# Reading a nanobody interface with holo-[acyl-carrier-protein] synthase

The target is holo-[acyl-carrier-protein] synthase from Nitrosomonas eutropha.

Target sequence: MIYGIGTDLVDPARIAGSLERYGERFARRVLADSEWSEYVRQTRPEVFLAKRFAAKEAFSKAVGTGLRTPVMFGNIAVQHDTQGKPYFEFHQELIDWIGQRGIVSHHLSISDELTLASAFVVLEK

Starting nanobody, numbered sequentially along the chain: ELQLVESGGGLVQAGGSLTVSCAASGDTISEYTLGWSRQAPGKERELVAEISYYGSEVYADTVKGRFTISRDNAKNTLYLQMNSLKPEDTAMYYCAAERLNAGGGITEHWGQGTQVTVSG

Structure prediction before any mutation:
């Protein structure tokens, strides 16, 4: 059964503006610690961050709370399997919280074009 | 709106210890990255220590091993334990809180500061 669905759209230009204004602090607030090494290797950091921002916003919408502890960007990591498919990894506090709400599965899809990153999240109970 | 008030500053002898506190009101600190910065007379404000909402800690090289940052979300309070104090630690100490906002920027709050003076 579907617990919730979330989607989000992010313009990489907006992210580039935030990177210019706030520098590394911005990226540190968007990313989980485990995402940092991949981030520093990016040639298009605004696109990378736009996708991560969209994915994590979509998750917060799918759970229905928005960004509230423990549903915070630093507790959510986006990883990729051997085929390049994105999936979520969560900090333990968020794993426990998700389980308490009866969420048993999560699915993530990410797409991007020149001016738009989009993410779609489905949570199953 | 989040409000921050520092306390616990004062005069202490070199080699001594002091704890400064930052009490928050108007919002919970649980969603914020918290930090202490300091400004000595005639110098720029510098970061002393930072603690994320998930507990990751960062320290300035000048205070590593001597200072410990901690947070108590239940009491809505941030702490800085300062040991082995030196005259060069004399400064106004500021509490800060920041988080990512919905517009893709950073929301920042600062306290008014508490004076720490290390003599000797």
């Amino acid at each position: 059964m579907i617990y919730g669905i979330g989607t989000d759209l992010v313009d990489p230009a907006r992210i580039a503006g935030s990177l210019e204004r706030y520098g590394e602090r911005f990226a540190r607030r968007v990313l989980a610690d485990s995402e940092w090494s991949e981030y520093v290797r990016q040639t298009r950091p605004e696109v990378f961050l736009a996708k991560r921002f969209a994915a994590k916003e979509a998750f917060s919408k799918a759970v229905g709370t928005g960004l509230r502890t423990p549903v915070m960007f630093g507790n959510i990591a986006v990883q990729h399997d051997t085929q390049g498919k994105p999936y979520f990894e969560f900090h333990q506090e968020l794993i426990d919280w998700i389980g308490q709400r009866g969420i048993v599965s999560h699915h993530l899809s990410i797409s991007d074009e020149l001016t738009l990153a989009s993410a779609f999240v489905v949570l199953e109970k | 709106e989040l409000q921050l008030v520092e306390s616990g500053g004062g005069l202490v002898q070199a080699g001594g210890s002091l704890t400064v506190s930052c009490a928050a009101s108007g919002d919970t600190i649980s969603e914020y990255t918290l930090g202490w910065s300091r400004q000595a007379p005639g110098k720029e404000r510098e970061l002393v220590a930072e603690i994320s909402y998930y507990g990751s800690e960062v320290y300035a090289d000048t205070v590593k091993g001597r200072f410990t940052i901690s947070r108590d979300n239940a009491k809505n309070t941030l702490y800085l334990q300062m040991n082995s104090l030196k005259p060069e630690d004399t400064a106004m100490y500021y509490c800060a809180a920041e988080r990512l906002n919905a517009g893709g920027g950073i929301t920042e709050h600062w306290g008014q500061g508490t004076q720490v003076t290390v003599s000797g």

Every structure and change in binding described here is a computer prediction rather than a measurement.

## CDR3 and CDR1 at the target surface

What does I106F, in the binder's CDR3, do to the starting design?

Result: Predicted affinity falls. I106 rests against target Y22, R25 and F26, whereas the variant cannot be placed reliably. A rigid ring may fit this patch less well than a smaller, branched side chain.

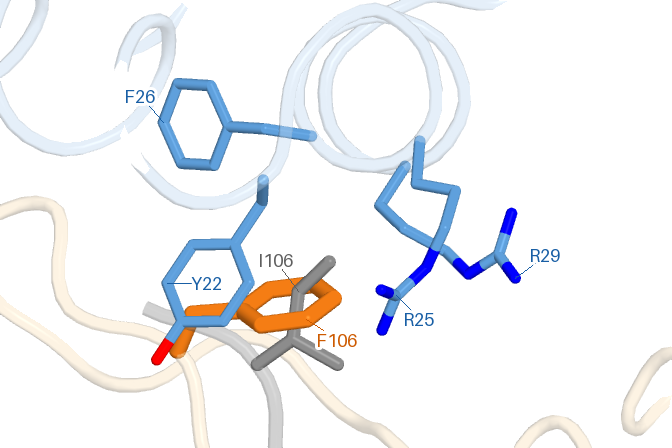
I106F beside target Y22, R25, F26 and R29, with the old side chain gray, the new one orange and target residues blue. These views use one predicted model apiece and draw its polar contacts as dashes; the text goes by what most predictions agree on, which may be fewer bonds.

How does E31N/I106Y, spanning CDR1 and CDR3, fare?

Result: Predicted binding is reduced, so the start remains the current lead. Binder E31 hydrogen-bonds to the backbone of target T69 and touches M72, but the variant's contacts are uncertain. Another ring at 106 may be the problem, though E31N could contribute.

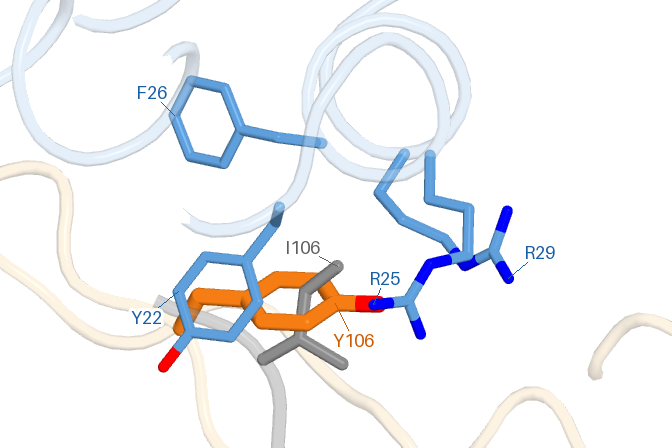
I106Y with target Y22, R25, F26 and R29.

What if E98K reverses a charge in CDR3?

Result: The variant is far less likely to bind, by the model. Binder E98 forms salt bridges with target R25 and R29. No dependable binding mode emerges with lysine, whose positive charge probably repels both arginines.

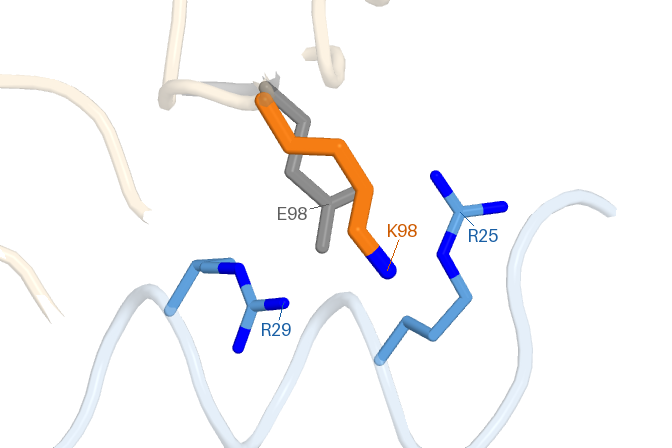
E98K overlaid on the earlier design's pose, near target R25 and R29.

What comes of R99Y/G105L, both in CDR3?

Result: Predicted affinity rises sharply, and both edits carry forward into the current lead. Binder R99 has no steady partner, while Y99 hydrogen-bonds to the backbone of target L67 and lies against M72. Binder G105 grazes target S18 and Y22, and L105 only brushes R21 and Y22. Elsewhere, binder E31 gains packing against target T69, binder Y54 meets target H91, and binder S56 hydrogen-bonds to target D33. Trading a positive charge for a ring plausibly suits this arginine-rich surface, but neither edit is tested alone.

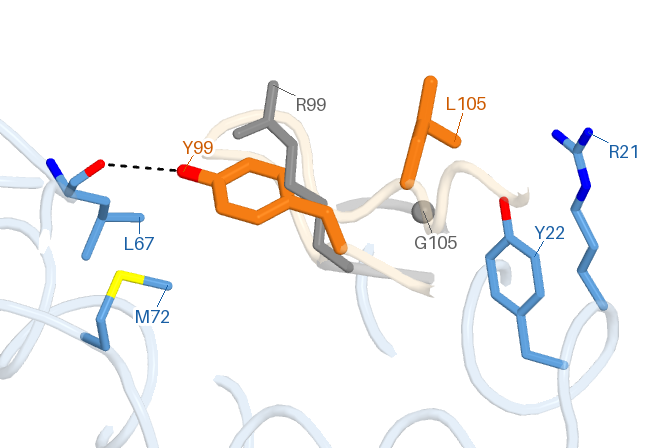
R99Y/G105L with target R21, Y22, L67 and M72.

## CDR2 and the middle of CDR3

Does Y54R/L105Y, in CDR2 and CDR3, help or hurt?

Result: The pair is predicted to be harmful. Binder Y54 hydrogen-bonds to target D33 and packs against D33, G74 and H91. R54 instead makes a salt bridge with D33, bonds to the G74 backbone and touches N75 and H91, while binder Y105 settles against target R21. These reasonable-looking contacts do not explain the loss.

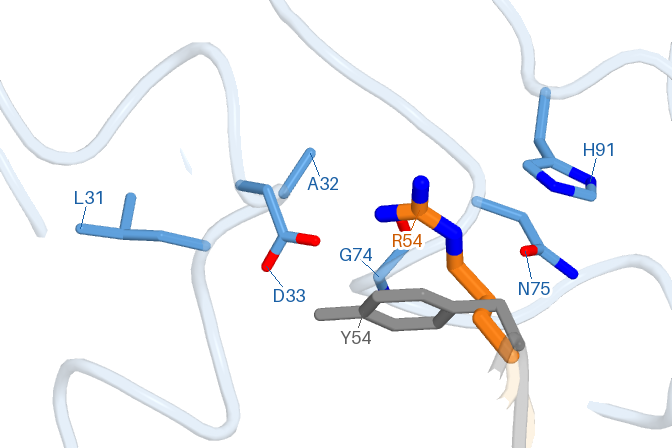
Y54R with target D33, G74, N75 and H91.

What happens when L100W/L105Y makes two CDR3 leucines aromatic?

Result: Predicted affinity is much lower. Binder L100 nestles among target F26, R29, V30 and F73, while L105 is peripheral. The variant has no trustworthy placement. Tryptophan may overfill that largely hydrophobic pocket, although its effect is not isolated.

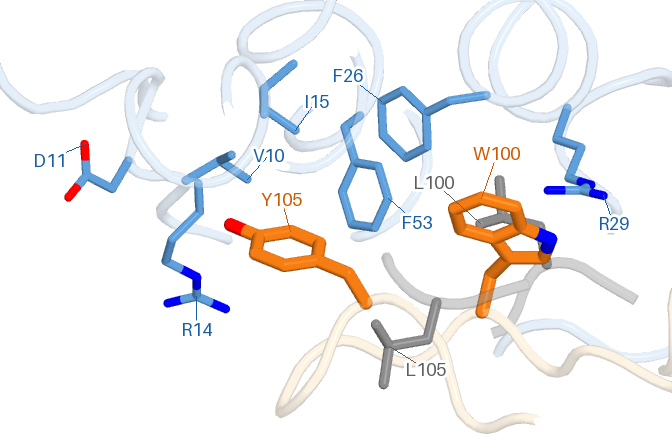
L100W/L105Y with target R14, I15, F26, R29 and F53.

How do the conservative CDR3 edits E98D/I106L compare with the current lead?

Result: Predicted binding is about unchanged, and the pair is not kept. Binder D98 retains the salt bridges to target R25 and R29. Like isoleucine, binder L106 touches target Y22 and bonds to it through its own backbone, and it also meets R25. Binder Y53 loses its packing against target G74, and binder Y99 its bond to target L67, but the main chemistry survives.

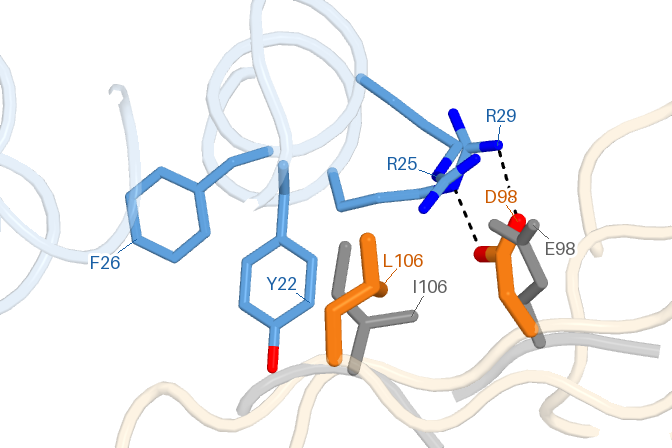
E98D/I106L with target Y22, R25, F26 and R29.

What does A102Y do in the middle of CDR3?

Result: Predicted affinity is lower. Binder A102 skims target R14, F53, E57 and L67, whereas Y102 presses against E57 and L67 and bonds to the L67 backbone. Binder L105 gains packing with target Y22, but binder T33, Y53 and Y54 lose packing with target R29, G74 and D33, respectively. The added bulk may unsettle the other loops.

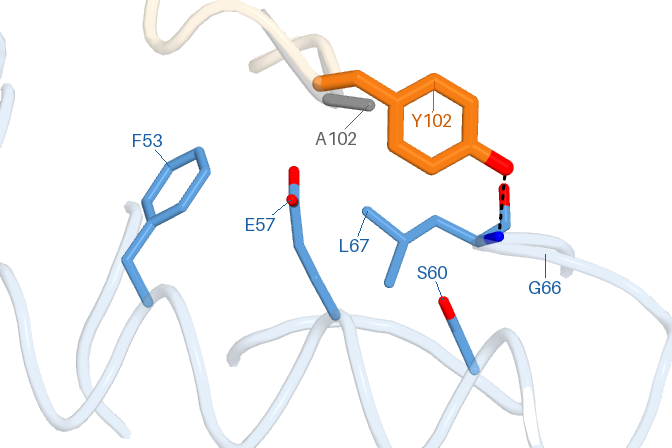
A102Y with target F53, E57 and L67.

Where does Y53P/Y99W, in CDR2 and CDR3, leave the design?

Result: Predicted binding is greatly reduced. Binder Y53 lies against target M72 and G74 and bonds to the G74 backbone, but proline hardly reaches M72. Binder W99 merely grazes target L67, giving up tyrosine's bond there and its M72 packing. Binder E31 also loses its bond to the target T69 backbone, though binder Y54 gains contact with target N75. Either edit could account for the drop.

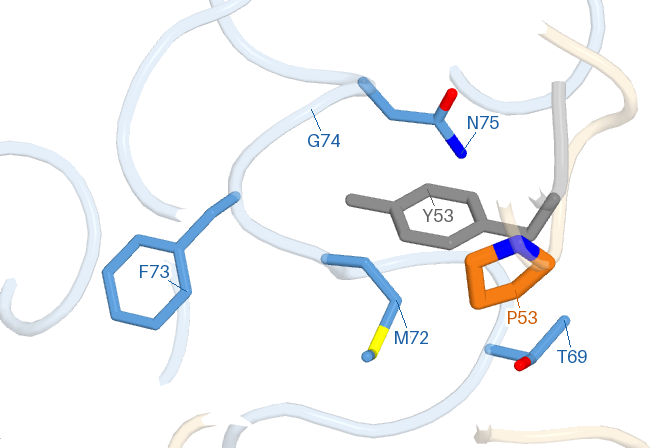
Y53P with target T69, M72, F73, G74 and N75.

What about L100S/A102Y, which shrinks one CDR3 side chain and enlarges another?

Result: Predicted affinity falls steeply. The model cannot settle on a bound arrangement. Because A102Y alone costs less, L100S probably adds to the harm: small, polar serine is a poor substitute for leucine among target F26, V30 and F73.

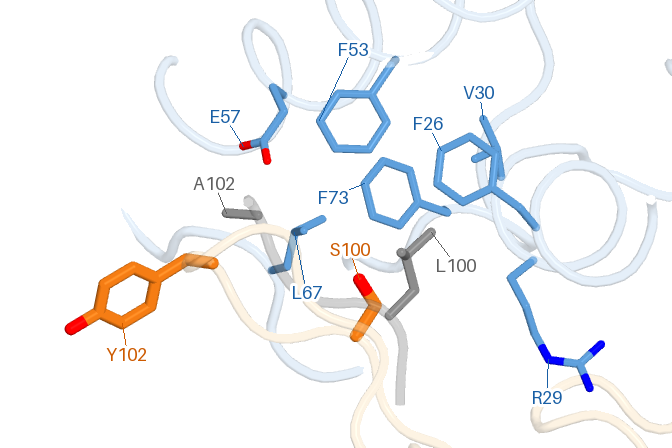
L100S/A102Y overlaid on the earlier design's pose, near target F26, V30, E57, L67 and F73.

What follows when G104Q/E108Q puts two glutamines into CDR3?

Result: The edits are predicted to be very harmful. The backbone of binder G104 bonds to target S18, and binder E108 forms a salt bridge with target R25. The variant's position is unresolved. Glutamine may crowd the loop at 104, and it removes the charge at 108, but these effects cannot be separated.

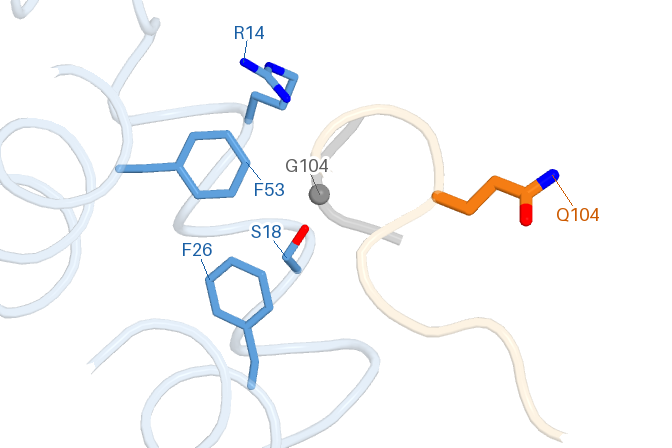
G104Q overlaid on the earlier design's pose, near target R14, S18, F26 and F53.

How does a branched side chain fare in CDR3 with A102I?

Result: By the model, this variant is less likely to bind. Binder I102 packs against target E57 and L67, which alanine only skims, while binder Y53 loses packing with target G74. As with tyrosine, the position seems to prefer something small.

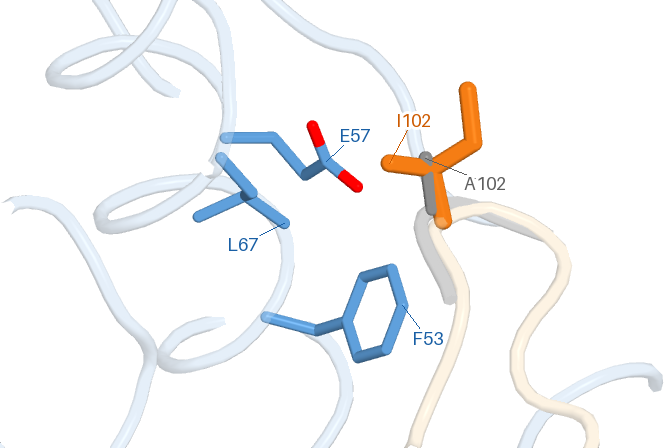
A102I with target F53, E57 and L67.

What is the effect of L105F, further along CDR3?

Result: The edit is predicted to be harmless, with no clear gain, so the current lead stays. Binder F105 leans on target R21, which leucine scarcely reaches. That extra packing appears to matter little.

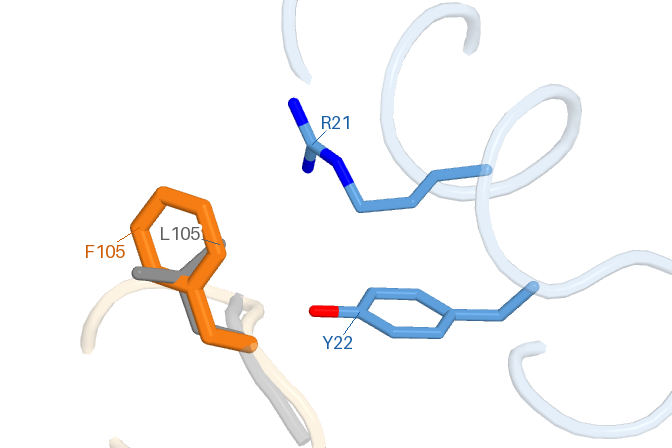
L105F with target R21 and Y22.

## The base of CDR3 and the neighboring loops

What does E98D do by itself?

Result: Predicted binding is improved, and E98D joins the current lead. The shorter acid keeps the salt bridges to target R25 and R29, although its packing against R25 and the bond from binder Y99 to target L67 disappear. The contacts do not explain the gain, though aspartate's lower flexibility might. The neutral outcome of E98D/I106L now suggests that I106L offsets this benefit.

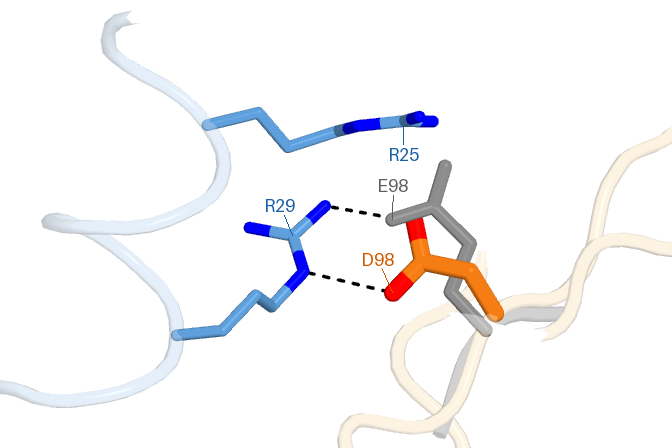
E98D with target R25 and R29.

What happens with D98Y at the same CDR3 position?

Result: Predicted affinity is far lower. Binder D98 pairs with target R25 and R29, while the tyrosine variant yields no convincing complex. Rings can stack against arginine, but here that apparently cannot replace a negative charge.

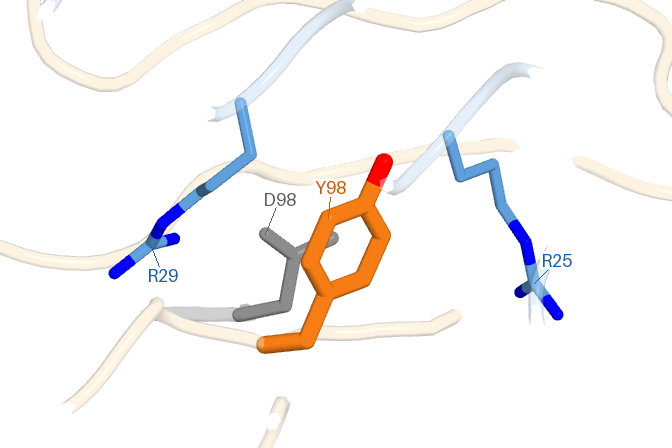
D98Y with target R25 and R29.

How does the current lead respond to T33E/Y53M, in CDR1 and CDR2?

Result: Predicted binding is strongly reduced. Binder E33 touches target R29, as threonine does, without forming a salt bridge. Binder M53 keeps contact with target M72 but lacks tyrosine's bond to the G74 backbone. Binder E31 loses its T69 backbone bond and M72 packing, while binder L100 gains contact with target F53. The lost hydrogen bonds may matter most, but neither edit can be singled out.

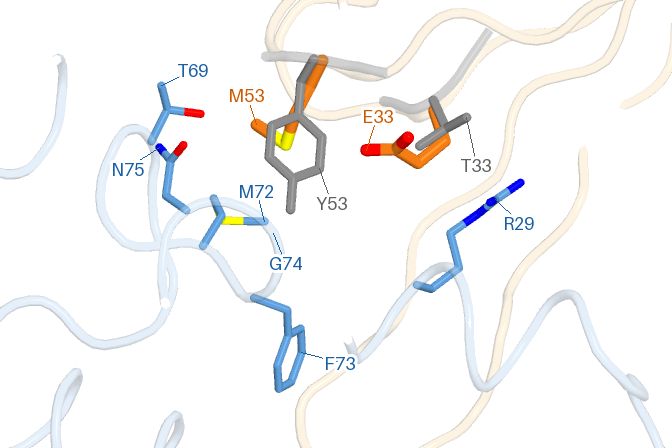
T33E/Y53M with target R29, T69, M72 and G74.

What does D98W bring to the base of CDR3?

Result: The model makes this variant much less likely to bind. Its contacts cannot be assigned with confidence, and tryptophan cannot reproduce aspartate's salt bridges to target R25 and R29. As with lysine and tyrosine, losing the acid is the likely cause.

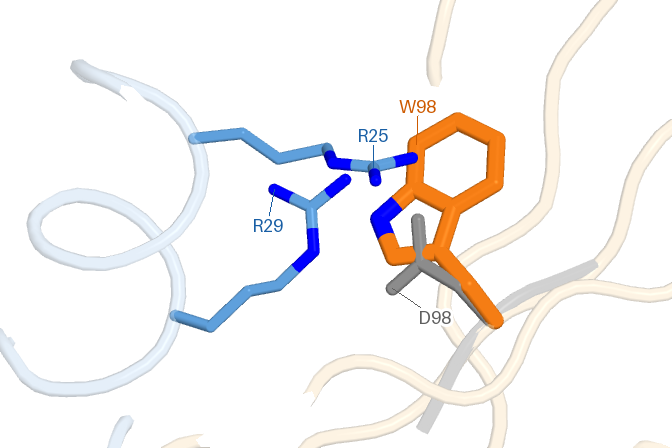
D98W overlaid on the earlier design's pose, near target R25 and R29.

## The whole interface

The best design carries E98D/R99Y/G105L, and its predicted affinity is far higher than that of the start.

Final sequence: ELQLVESGGGLVQAGGSLTVSCAASGDTISEYTLGWSRQAPGKERELVAEISYYGSEVYADTVKGRFTISRDNAKNTLYLQMNSLKPEDTAMYYCAADYLNAGGLITEHWGQGTQVTVSG

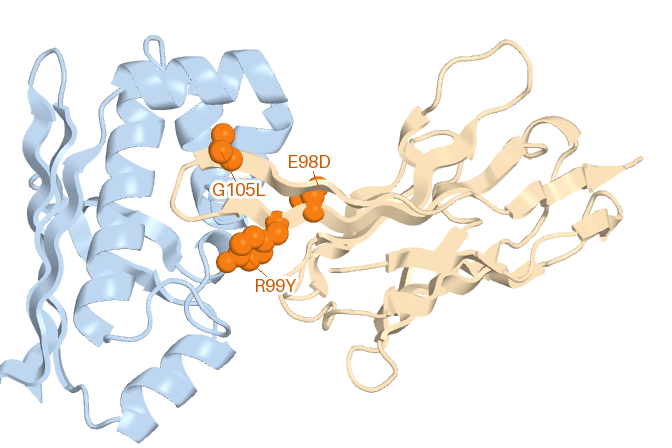
The final complex, with the target pale blue, the binder pale orange and the E98D/R99Y/G105L side chains as orange spheres.

The predictions favor a binder that meets target R25 and R29 with acids: aspartate, or less favorably glutamate, at 98, supported by E50 and E108. They favor medium aliphatic side chains nearby, with L100 in the pocket of target F26, V30 and F73, and I106 against target Y22. Binder Y53 and Y54 combine packing with hydrogen bonds to target G74 and D33, while binder E31 and Y99 flank target M72. The predicted benefit of Y99 is seen only together with L105, a peripheral position that also accepts phenylalanine.

The predictions also favor keeping A102 small and preserving the backbone bonds from binder G103 and G104 to target R14 and S18. They argue against positive or aromatic residues at 98, rings at 106 and, on evidence from paired edits, tryptophan or serine at 100 and the loss of tyrosine at 53 or 54.